Engineer: The target is the YlxP-like protein: MIVLGMKVSFLIYHSYSLKDKRSVIKSIIKKTQNKFNVSISEVEAYDTINQGVLGIAVVSNNRIVCQQTLDQVIQEIEDNGEVEIHSIEREEL

The starting nanobody, numbered sequentially rather than by an antibody scheme, is: QLQLVESGGGLVQAGGSMRLSCAASRNLSNYLMGWHRQAPGKQRELVAKIVDTFTKYADSVKGRFTISRDNTKNTVYLQMNSLKVEDTAVYYCAATLASTQETYWGQGTQVTVSS

Folding the sequences together gives this model.
């Protein structure tokens, strides 16, 4: 059993309130859950208007499949167009 | 303060190759690193960026340019192959610290591609 996780931190370009941020975060989470079999949640920076921090985890019997899934999630977040990824922290659990 | 110093620029013939280096005064593992360029009369544009193992390129340089980094040397590289006259610009190294979202810039290095 392979469990890989990551924490992705990003700038939200046009966020002027926590309501604006929550809309962007909710959209990213929903799209990711619809496309990928992963666990995803906001995990830090709850009170920061223009920053999002998401934790993502994936399980498989194949480490390469886990890595590829997380890389695809990173690309999906980047393709959103409303955010810029600033850090990625990876961990095997 | 983070200090960034670019090197490796100069004159090269079209079709040639060149590698730019960006030496940093501290470890870069917590930074979004990027190369930007500014041609005469144009706005500064992103060329390539790297965070962790994720890279992204401007469409105009895909397949020709490669960004990489060596955290043991606190250095980011831009390998530029199949250079075109249109690649002529001042190239800037940039580093964005995720925790503060502050961006630090180098002084730039000139790249000139002759036909």
């Amino acid at each position: 059993m392979i469990v890989l996780g990551m924490k992705v931190s990003f700038l939200i370009y046009h966020s002027y309130s926590l309501k604006d941020k929550r809309s962007v975060i909710k959209s990213i989470i929903k799209k990711t859950q619809n496309k990928f079999n992963v666990s995803i949640s906001e995990v830090e920076a709850y009170d920061t208007i223009n920053q999002g921090v998401l934790g993502i985890a994936v399980v498989s019997n194949n480490r390469i499949v886990c890595q590829q899934t997380l890389d695809q999630v990173i690309q999906e977040i980047e393709d959103n167009g409303e955010v810029e990824i600033h850090s990625i922290e990876r961990e095997e659990l | 303060q983070l200090q960034l110093v670019e090197s490796g620029g100069g004159l090269v013939q079209a079709g040639g190759s060149m590698r730019l280096s960006c030496a940093a005064s501290r470890n870069l593992s917590n930074y979004l690193m990027g190369w930007h360029r500014q041609a005469p009369g144009k706005q500064r544009e992103l060329v390539a960026k790297i965070v962790d193992t994720f890279t992204k390129y401007a469409d105009s340089v895909k397949g020709r340019f490669t960004i990489s980094r060596d955290n043991t040397k606190n250095t980011v590289y831009l390998q530029m192959n199949s250079l075109k006259v249109e690649d002529t610009a001042v190239y800037y190294c940039a580093a964005t610290l995720a925790s503060t979202q502050e961006t630090y810039w180098g002084q730039g290095t000139q790249v000139t591609v002759s036909s």

Analyst: All structures and effects on binding here are computed, not measured.

Engineer: Nanobody Ala98 rests on target His86, and nanobody Gln101 on target Leu11 and His86. Characterise the binding outcome of A98P+Q101L, in CDR3.

Analyst: Greatly impaired predicted binding, with no reliable pose. Proline may distort the loop, but its effect can't be separated from the leucine's.

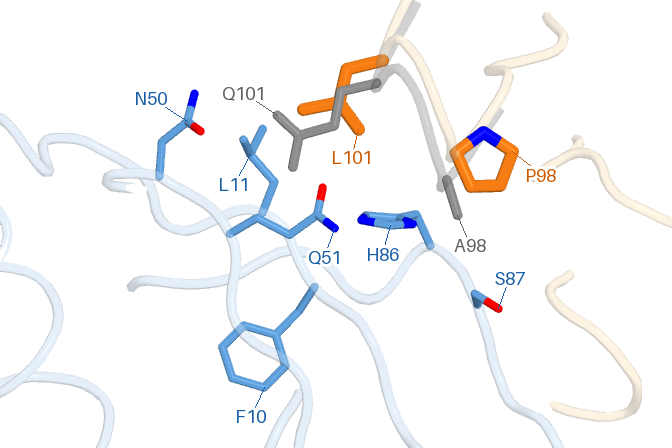
A98P+Q101L near target Leu11, Gln51 and His86, with old side chains gray, new ones orange and target residues blue. Here and below, any dashes link polar atoms that lie close in one sampled model; the text counts only contacts that most of the models share.

Engineer: Tyr31 grazes target His86, Lys56 forms a salt bridge with target Glu78, and Gln101 lies against target Leu11 and His86. In which direction does Y31Q+K56R+Q101F push binding?

Analyst: Upward in the prediction, making this the best design so far. Gln31 remains peripheral, Arg56 pairs with both target Glu78 and Asp79, and Phe101 adds target Gln51. Nanobody Asn30 and Leu32 gain backbone hydrogen bonds to the target strand at Ile88 and His86. Charge pairing, aromatic packing and backbone pairing may all contribute.

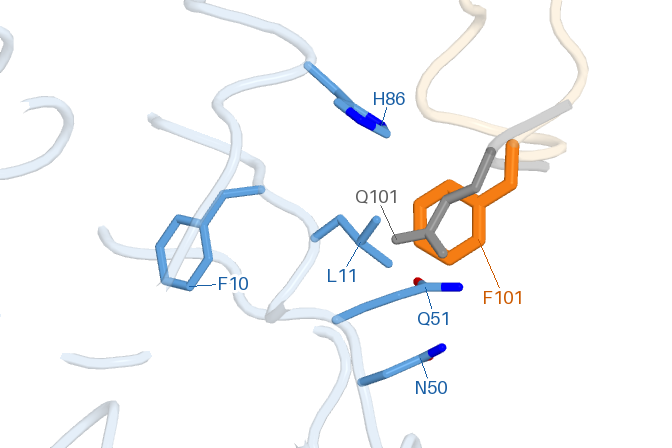
Q101F beside target Leu11, Gln51 and His86.

Engineer: Asn30 bonds to target Ile88's backbone, Asp52 pairs with target Arg90, and Thr53 brushes target Asp71 and Arg90. True or false: N30Y+D52R+T53G strengthens binding.

Analyst: False; predicted binding gets far weaker, and no dependable pose emerges. Placing an arginine opposite target Arg90 could turn attraction into repulsion, though the other mutations may matter too.

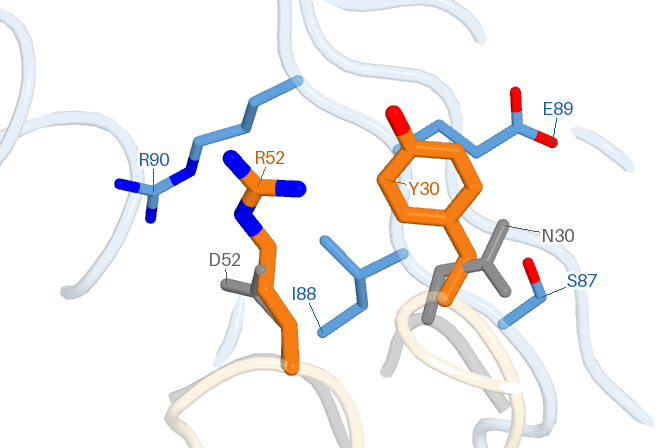
N30Y and D52R near target Ile88, Glu89 and Arg90.

Engineer: Leu32 sits against target Glu84 and His86, and Val51 against target Ile85, Ser87 and Ile88. So if I introduce L32N+V51T, does binding go down?

Analyst: Yes, it is predicted to drop sharply, leaving the pose uncertain. Both mutations make hydrophobic side chains polar, which probably suits this strand poorly.

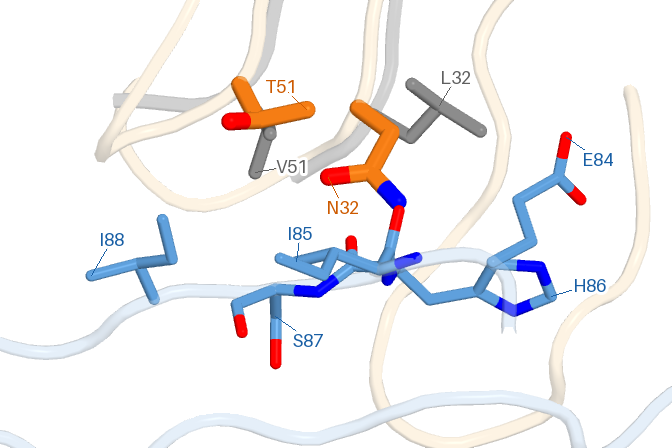
L32N+V51T overlaid on the earlier pose, along target Glu84 to Ile88.

Engineer: Asp52 contacts target Ile88 and Arg90, while Phe54 leans on the target helix at Ile74, Gln75 and Glu78. Characterise the outcome of D52F+F54Y.

Analyst: Impaired binding, as modelled. Tyr54 hydrogen-bonds to target Asp71 and Arg90, and Phe52 keeps the packing but loses the salt bridge to Arg90. The new bonds may not repay that loss.

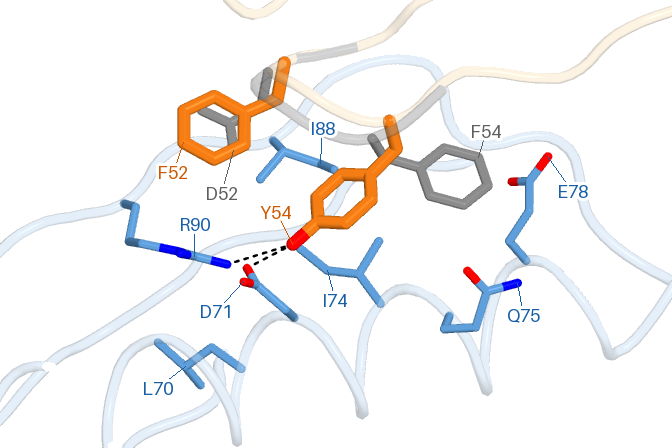
D52F+F54Y among target Asp71, Ile74, Ile88 and Arg90.

Engineer: Val51 touches target Ile85, Ser87 and Ile88, Asp52 pairs with target Arg90, and Ala98 meets target His86. Which way does V51F+D52M+A98Q push binding?

Analyst: Steeply downward in the prediction, without a trustworthy pose. Larger side chains may crowd the strand, and methionine can't form a salt bridge.

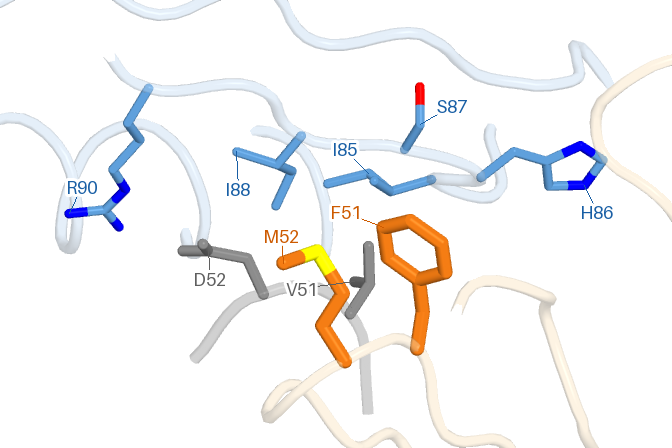
V51F and D52M near target Ile85, Ile88 and Arg90.

Engineer: Phe54 covers target Ile74, Gln75 and Glu78, while Thr55 has no lasting contact. True or false: F54L+T55I strengthens binding.

Analyst: True, predicted binding improves greatly, and this becomes the best design so far. Leu54 touches only target Glu78, and Ile55 has no steady partner. Nanobody Thr53 settles on target Asp71, and Arg56 trades its salt bridge to target Glu78 for a hydrogen bond to Gln75. Nanobody Asp52, however, nears the like-charged Asp71. CDR2 may sit better against the helix, but the contacts don't fully explain so large a gain.

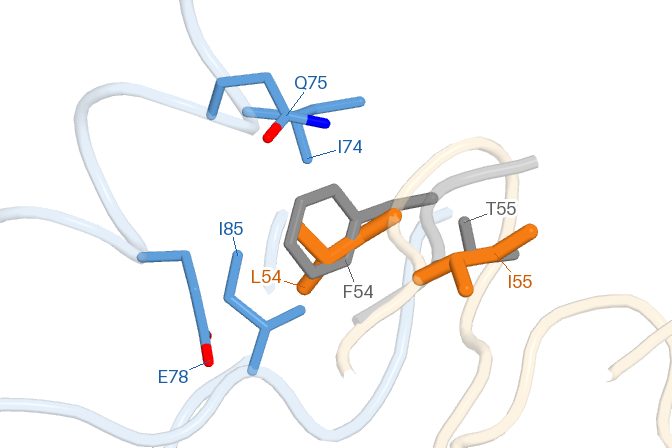
F54L+T55I with target Ile74, Gln75 and Glu78.

Engineer: Neither Leu97 nor Glu102 in CDR3 steadily touches the target. If I introduce L97I+E102K, does binding go down?

Analyst: No, it is expected to hold about steady. The replacements make no regular contact either, which may be why, and they aren't kept.

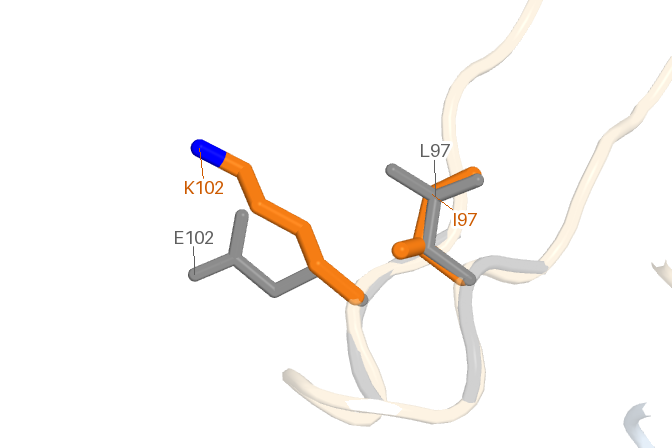
L97I+E102K, with no target residue close enough to draw.

Engineer: Thr53 touches target Asp71, Arg56 bonds to target Gln75 and Asp79, and Phe101 covers target Leu11, Gln51 and His86. Characterise the outcome of T53R+R56W+F101H.

Analyst: Essentially unchanged predicted binding, so the variant is set aside. Arg53 pairs with target Asp71 but approaches Arg90, and His101 keeps the packing while hydrogen-bonding to target His86. Trp56 disengages, and nanobody Lys49 loses its bridge to target Glu84. Gains and losses plausibly cancel.

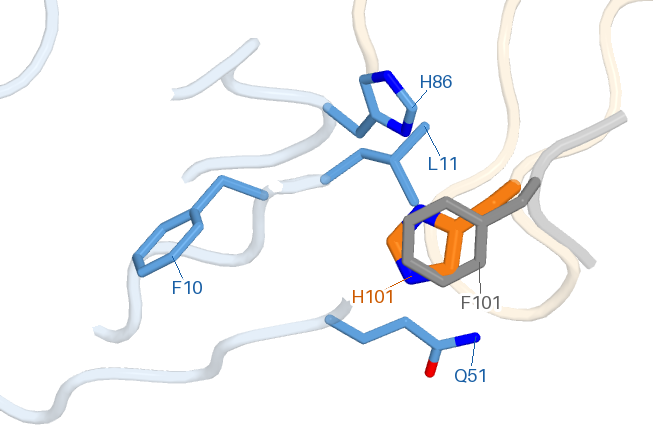
F101H beside target Leu11, Gln51 and His86.

Engineer: Gln31 skims target His86 and Ser87, Leu54 meets target Glu78, and Phe101 spans target Leu11, Gln51 and His86. Where does Q31I+L54F+F101A push binding?

Analyst: Downward, as computed. Ile31 stays marginal, and Ala101 hardly reaches the target. With Phe54 restored, Arg56 returns to target Glu78 and loses its bond to Gln75. Either the missing ring at 101 or the added bulk at 54 could be responsible.

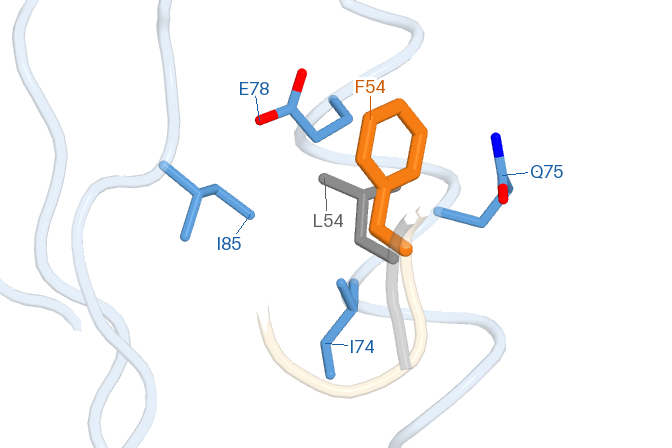
L54F beside target Ile74, Gln75 and Glu78.

Engineer: Gln31 grazes the target strand, Val51 nestles against its Ile85, Ser87 and Ile88, and Arg56 holds target Gln75 and Asp79. True or false: Q31S+V51W+R56Y strengthens binding.

Analyst: False; modelled binding is much weaker, with no convincing placement. Tryptophan is probably too large for valine's spot, and tyrosine lacks arginine's charge.

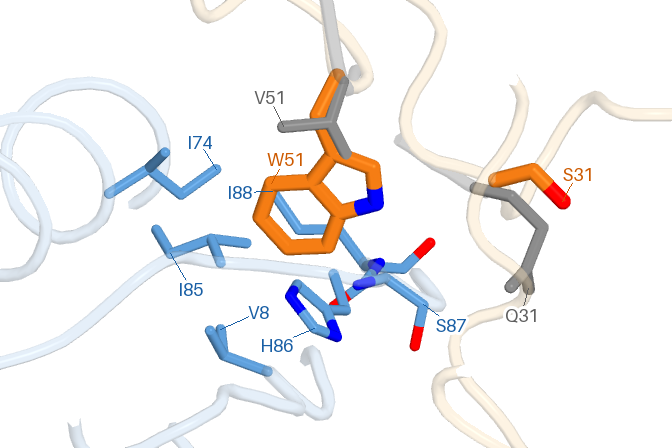
V51W and Q31S overlaid on the earlier pose, near target Ile85 to Ile88.

Engineer: Leu32 lies on target Glu84 and His86, and Lys49 bridges target Glu78 and Glu84. So with L32R+K49N, does binding go down?

Analyst: Yes, predicted binding drops. Arg32 keeps the backbone bond and takes over target Glu78, but Asn49 makes no stable contact, and Arg56 loses its bonds to target Gln75 and Asp79. The positive charge seems better placed at 49, where it reaches both glutamates.

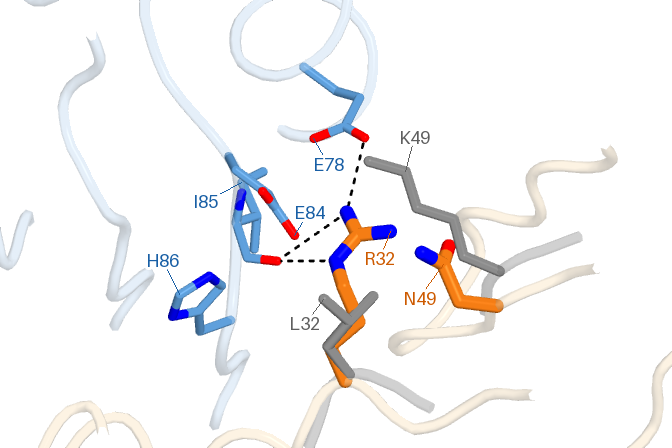
L32R+K49N near target Glu78, Glu84 and His86.

Engineer: Leu97, Thr100 and Glu102 all lack steady target contacts. Characterise the outcome of L97I+T100E+E102K.

Analyst: Improved predicted binding, and all three mutations enter the best design so far. L97I+E102K was neutral alone, which points to T100E, at least in their company. None of the new residues steadily touches the target, so contacts don't explain the gain.

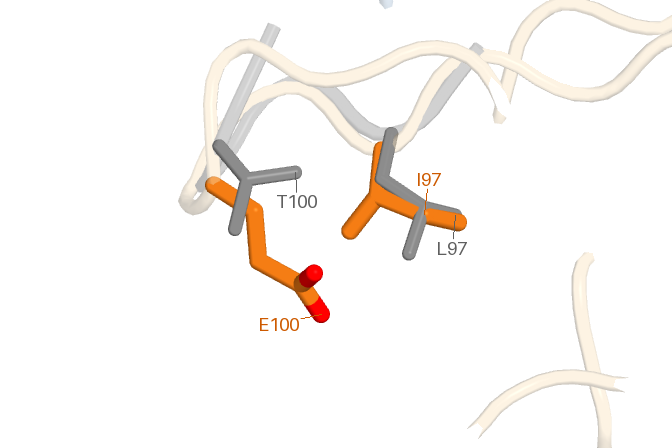
L97I and T100E, with no target residue within drawing range.

Engineer: Leu32 contacts target Glu84 and His86, Arg56 holds target Gln75 and Asp79, and Phe101 now covers target Leu11, Asn50, Gln51 and His86. In which direction does L32M+R56Y+F101L push binding?

Analyst: Downward in the model. Met32 preserves leucine's contacts, but Tyr56 lets go of the helix and Leu101 retains only target Gln51. Nanobody Lys49 also loses its bridge to target Glu78. The lost charge and ring are the likelier causes.

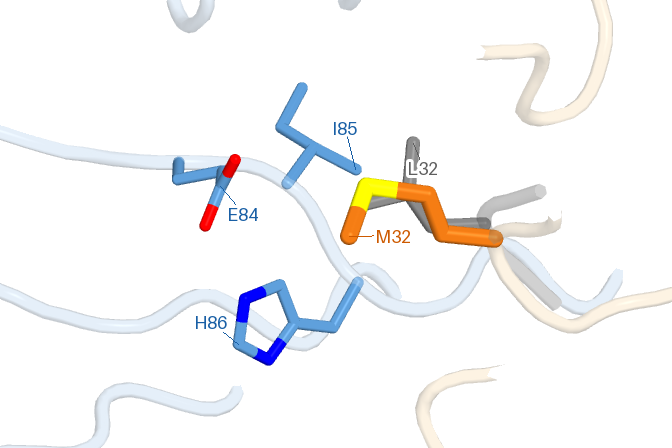
L32M beside target Glu84, Ile85 and His86.

Engineer: Gln31 brushes target His86 and Ser87, Leu54 rests on target Glu78, and Arg56 reaches target Gln75 and Asp79. True or false: Q31E+L54F+R56K strengthens binding.

Analyst: False; computed binding gets far weaker. Glu31 remains at the margin and Phe54 adds target Gln75, but Lys56 finds no lasting partner. Charge alone may be insufficient at 56 without arginine's reach and hydrogen bonding, though this variant doesn't isolate that.

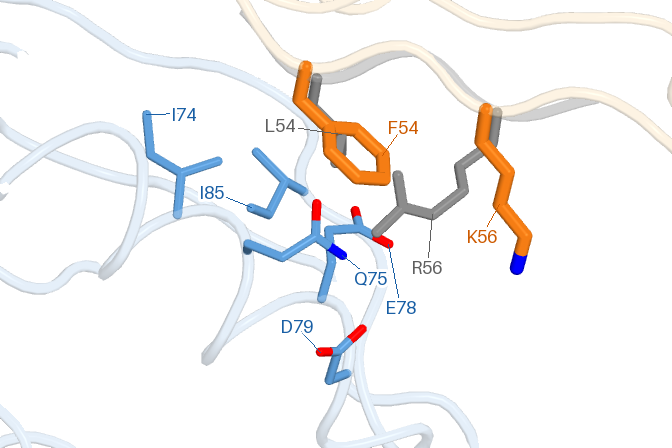
L54F and R56K near target Gln75, Glu78 and Asp79.

Engineer: Asn30 bonds to target Ile88's backbone, Val51 fits against target Ile85, Ser87 and Ile88, and Ala98 touches target His86. If I introduce N30S+V51E+A98V, does binding go down?

Analyst: Yes, it falls steeply in the prediction, and the pose is unresolved. Burying a glutamate against isoleucines is a likely cost.

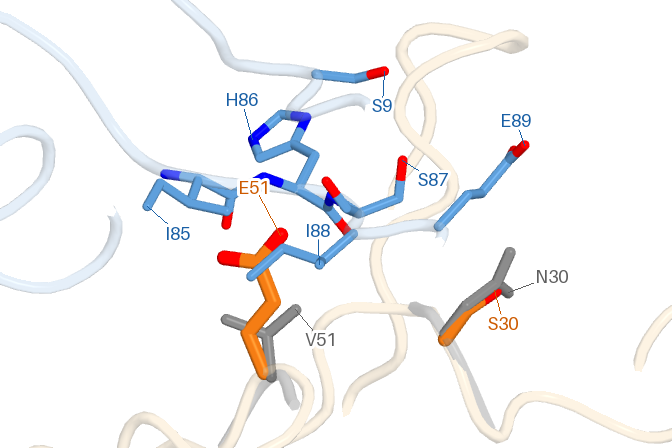
V51E and N30S overlaid on the earlier pose, along target Ile85 to Glu89.

Engineer: Gln31 skims target His86 and Ser87, Asp52 pairs with target Arg90, and Arg56 bonds to target Gln75 and Asp79. Characterise the outcome of Q31N+D52M+R56E.

Analyst: Severely impaired predicted binding. Asn31 still makes only glancing contact, Met52 lies against target Ile88 and Arg90 without a salt bridge, and Glu56 faces the like-charged target Glu78. Lost charge complementarity probably accounts for much of the drop.

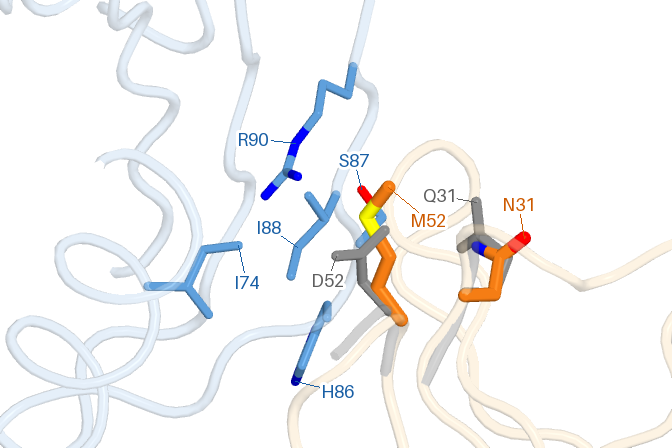
D52M and Q31N near target His86, Ile88 and Arg90.

Engineer: Which design is best overall?

Analyst: The one carrying Y31Q+F54L+T55I+K56R+L97I+T100E+Q101F+E102K, with a confidently modelled interface and far better predicted binding than the start: QLQLVESGGGLVQAGGSMRLSCAASRNLSNQLMGWHRQAPGKQRELVAKIVDTLIRYADSVKGRFTISRDNTKNTVYLQMNSLKVEDTAVYYCAATIASEFKTYWGQGTQVTVSS

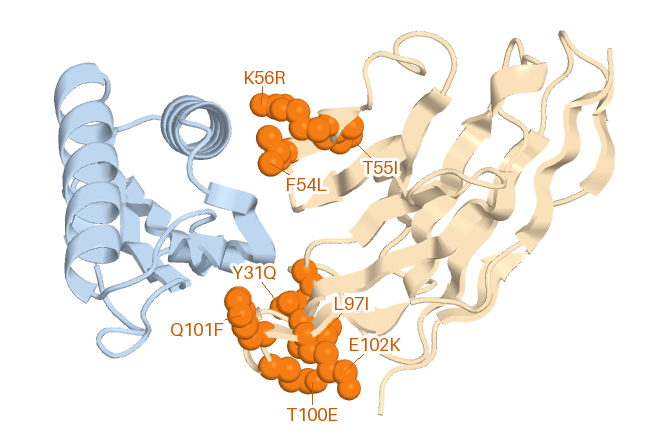
The final complex, with the target pale blue, the nanobody pale orange and side chains that differ from the start as orange spheres.

Engineer: What does this target want from a binder?

Analyst: Along the target strand, the predictions favor backbone pairing from nanobody positions 30 and 32 to Ile88 and His86, supported by hydrophobic Leu32 and compact Val51. Nanobody Thr96 and Ala98 sit against target His86, and they are joined by an aromatic ring at 101 that also covers target Leu11 and Gln51.

Around that core, they favor matched charges: nanobody Lys49 between target Glu78 and Glu84, Asp52 opposite target Arg90, and Arg56 reaching target Gln75 and Asp79. Beside the helix, they prefer nanobody Leu54 together with Ile55. Glu100 in the binder appears helpful without any steady contact.

Because the mutations came in groups, these preferences are inferences. With that caution, the predictions favor avoiding bulky or polar residues at 51, losing the charges at 49 and 52, returning to phenylalanine at 54, replacing Arg56, and removing the ring at 101.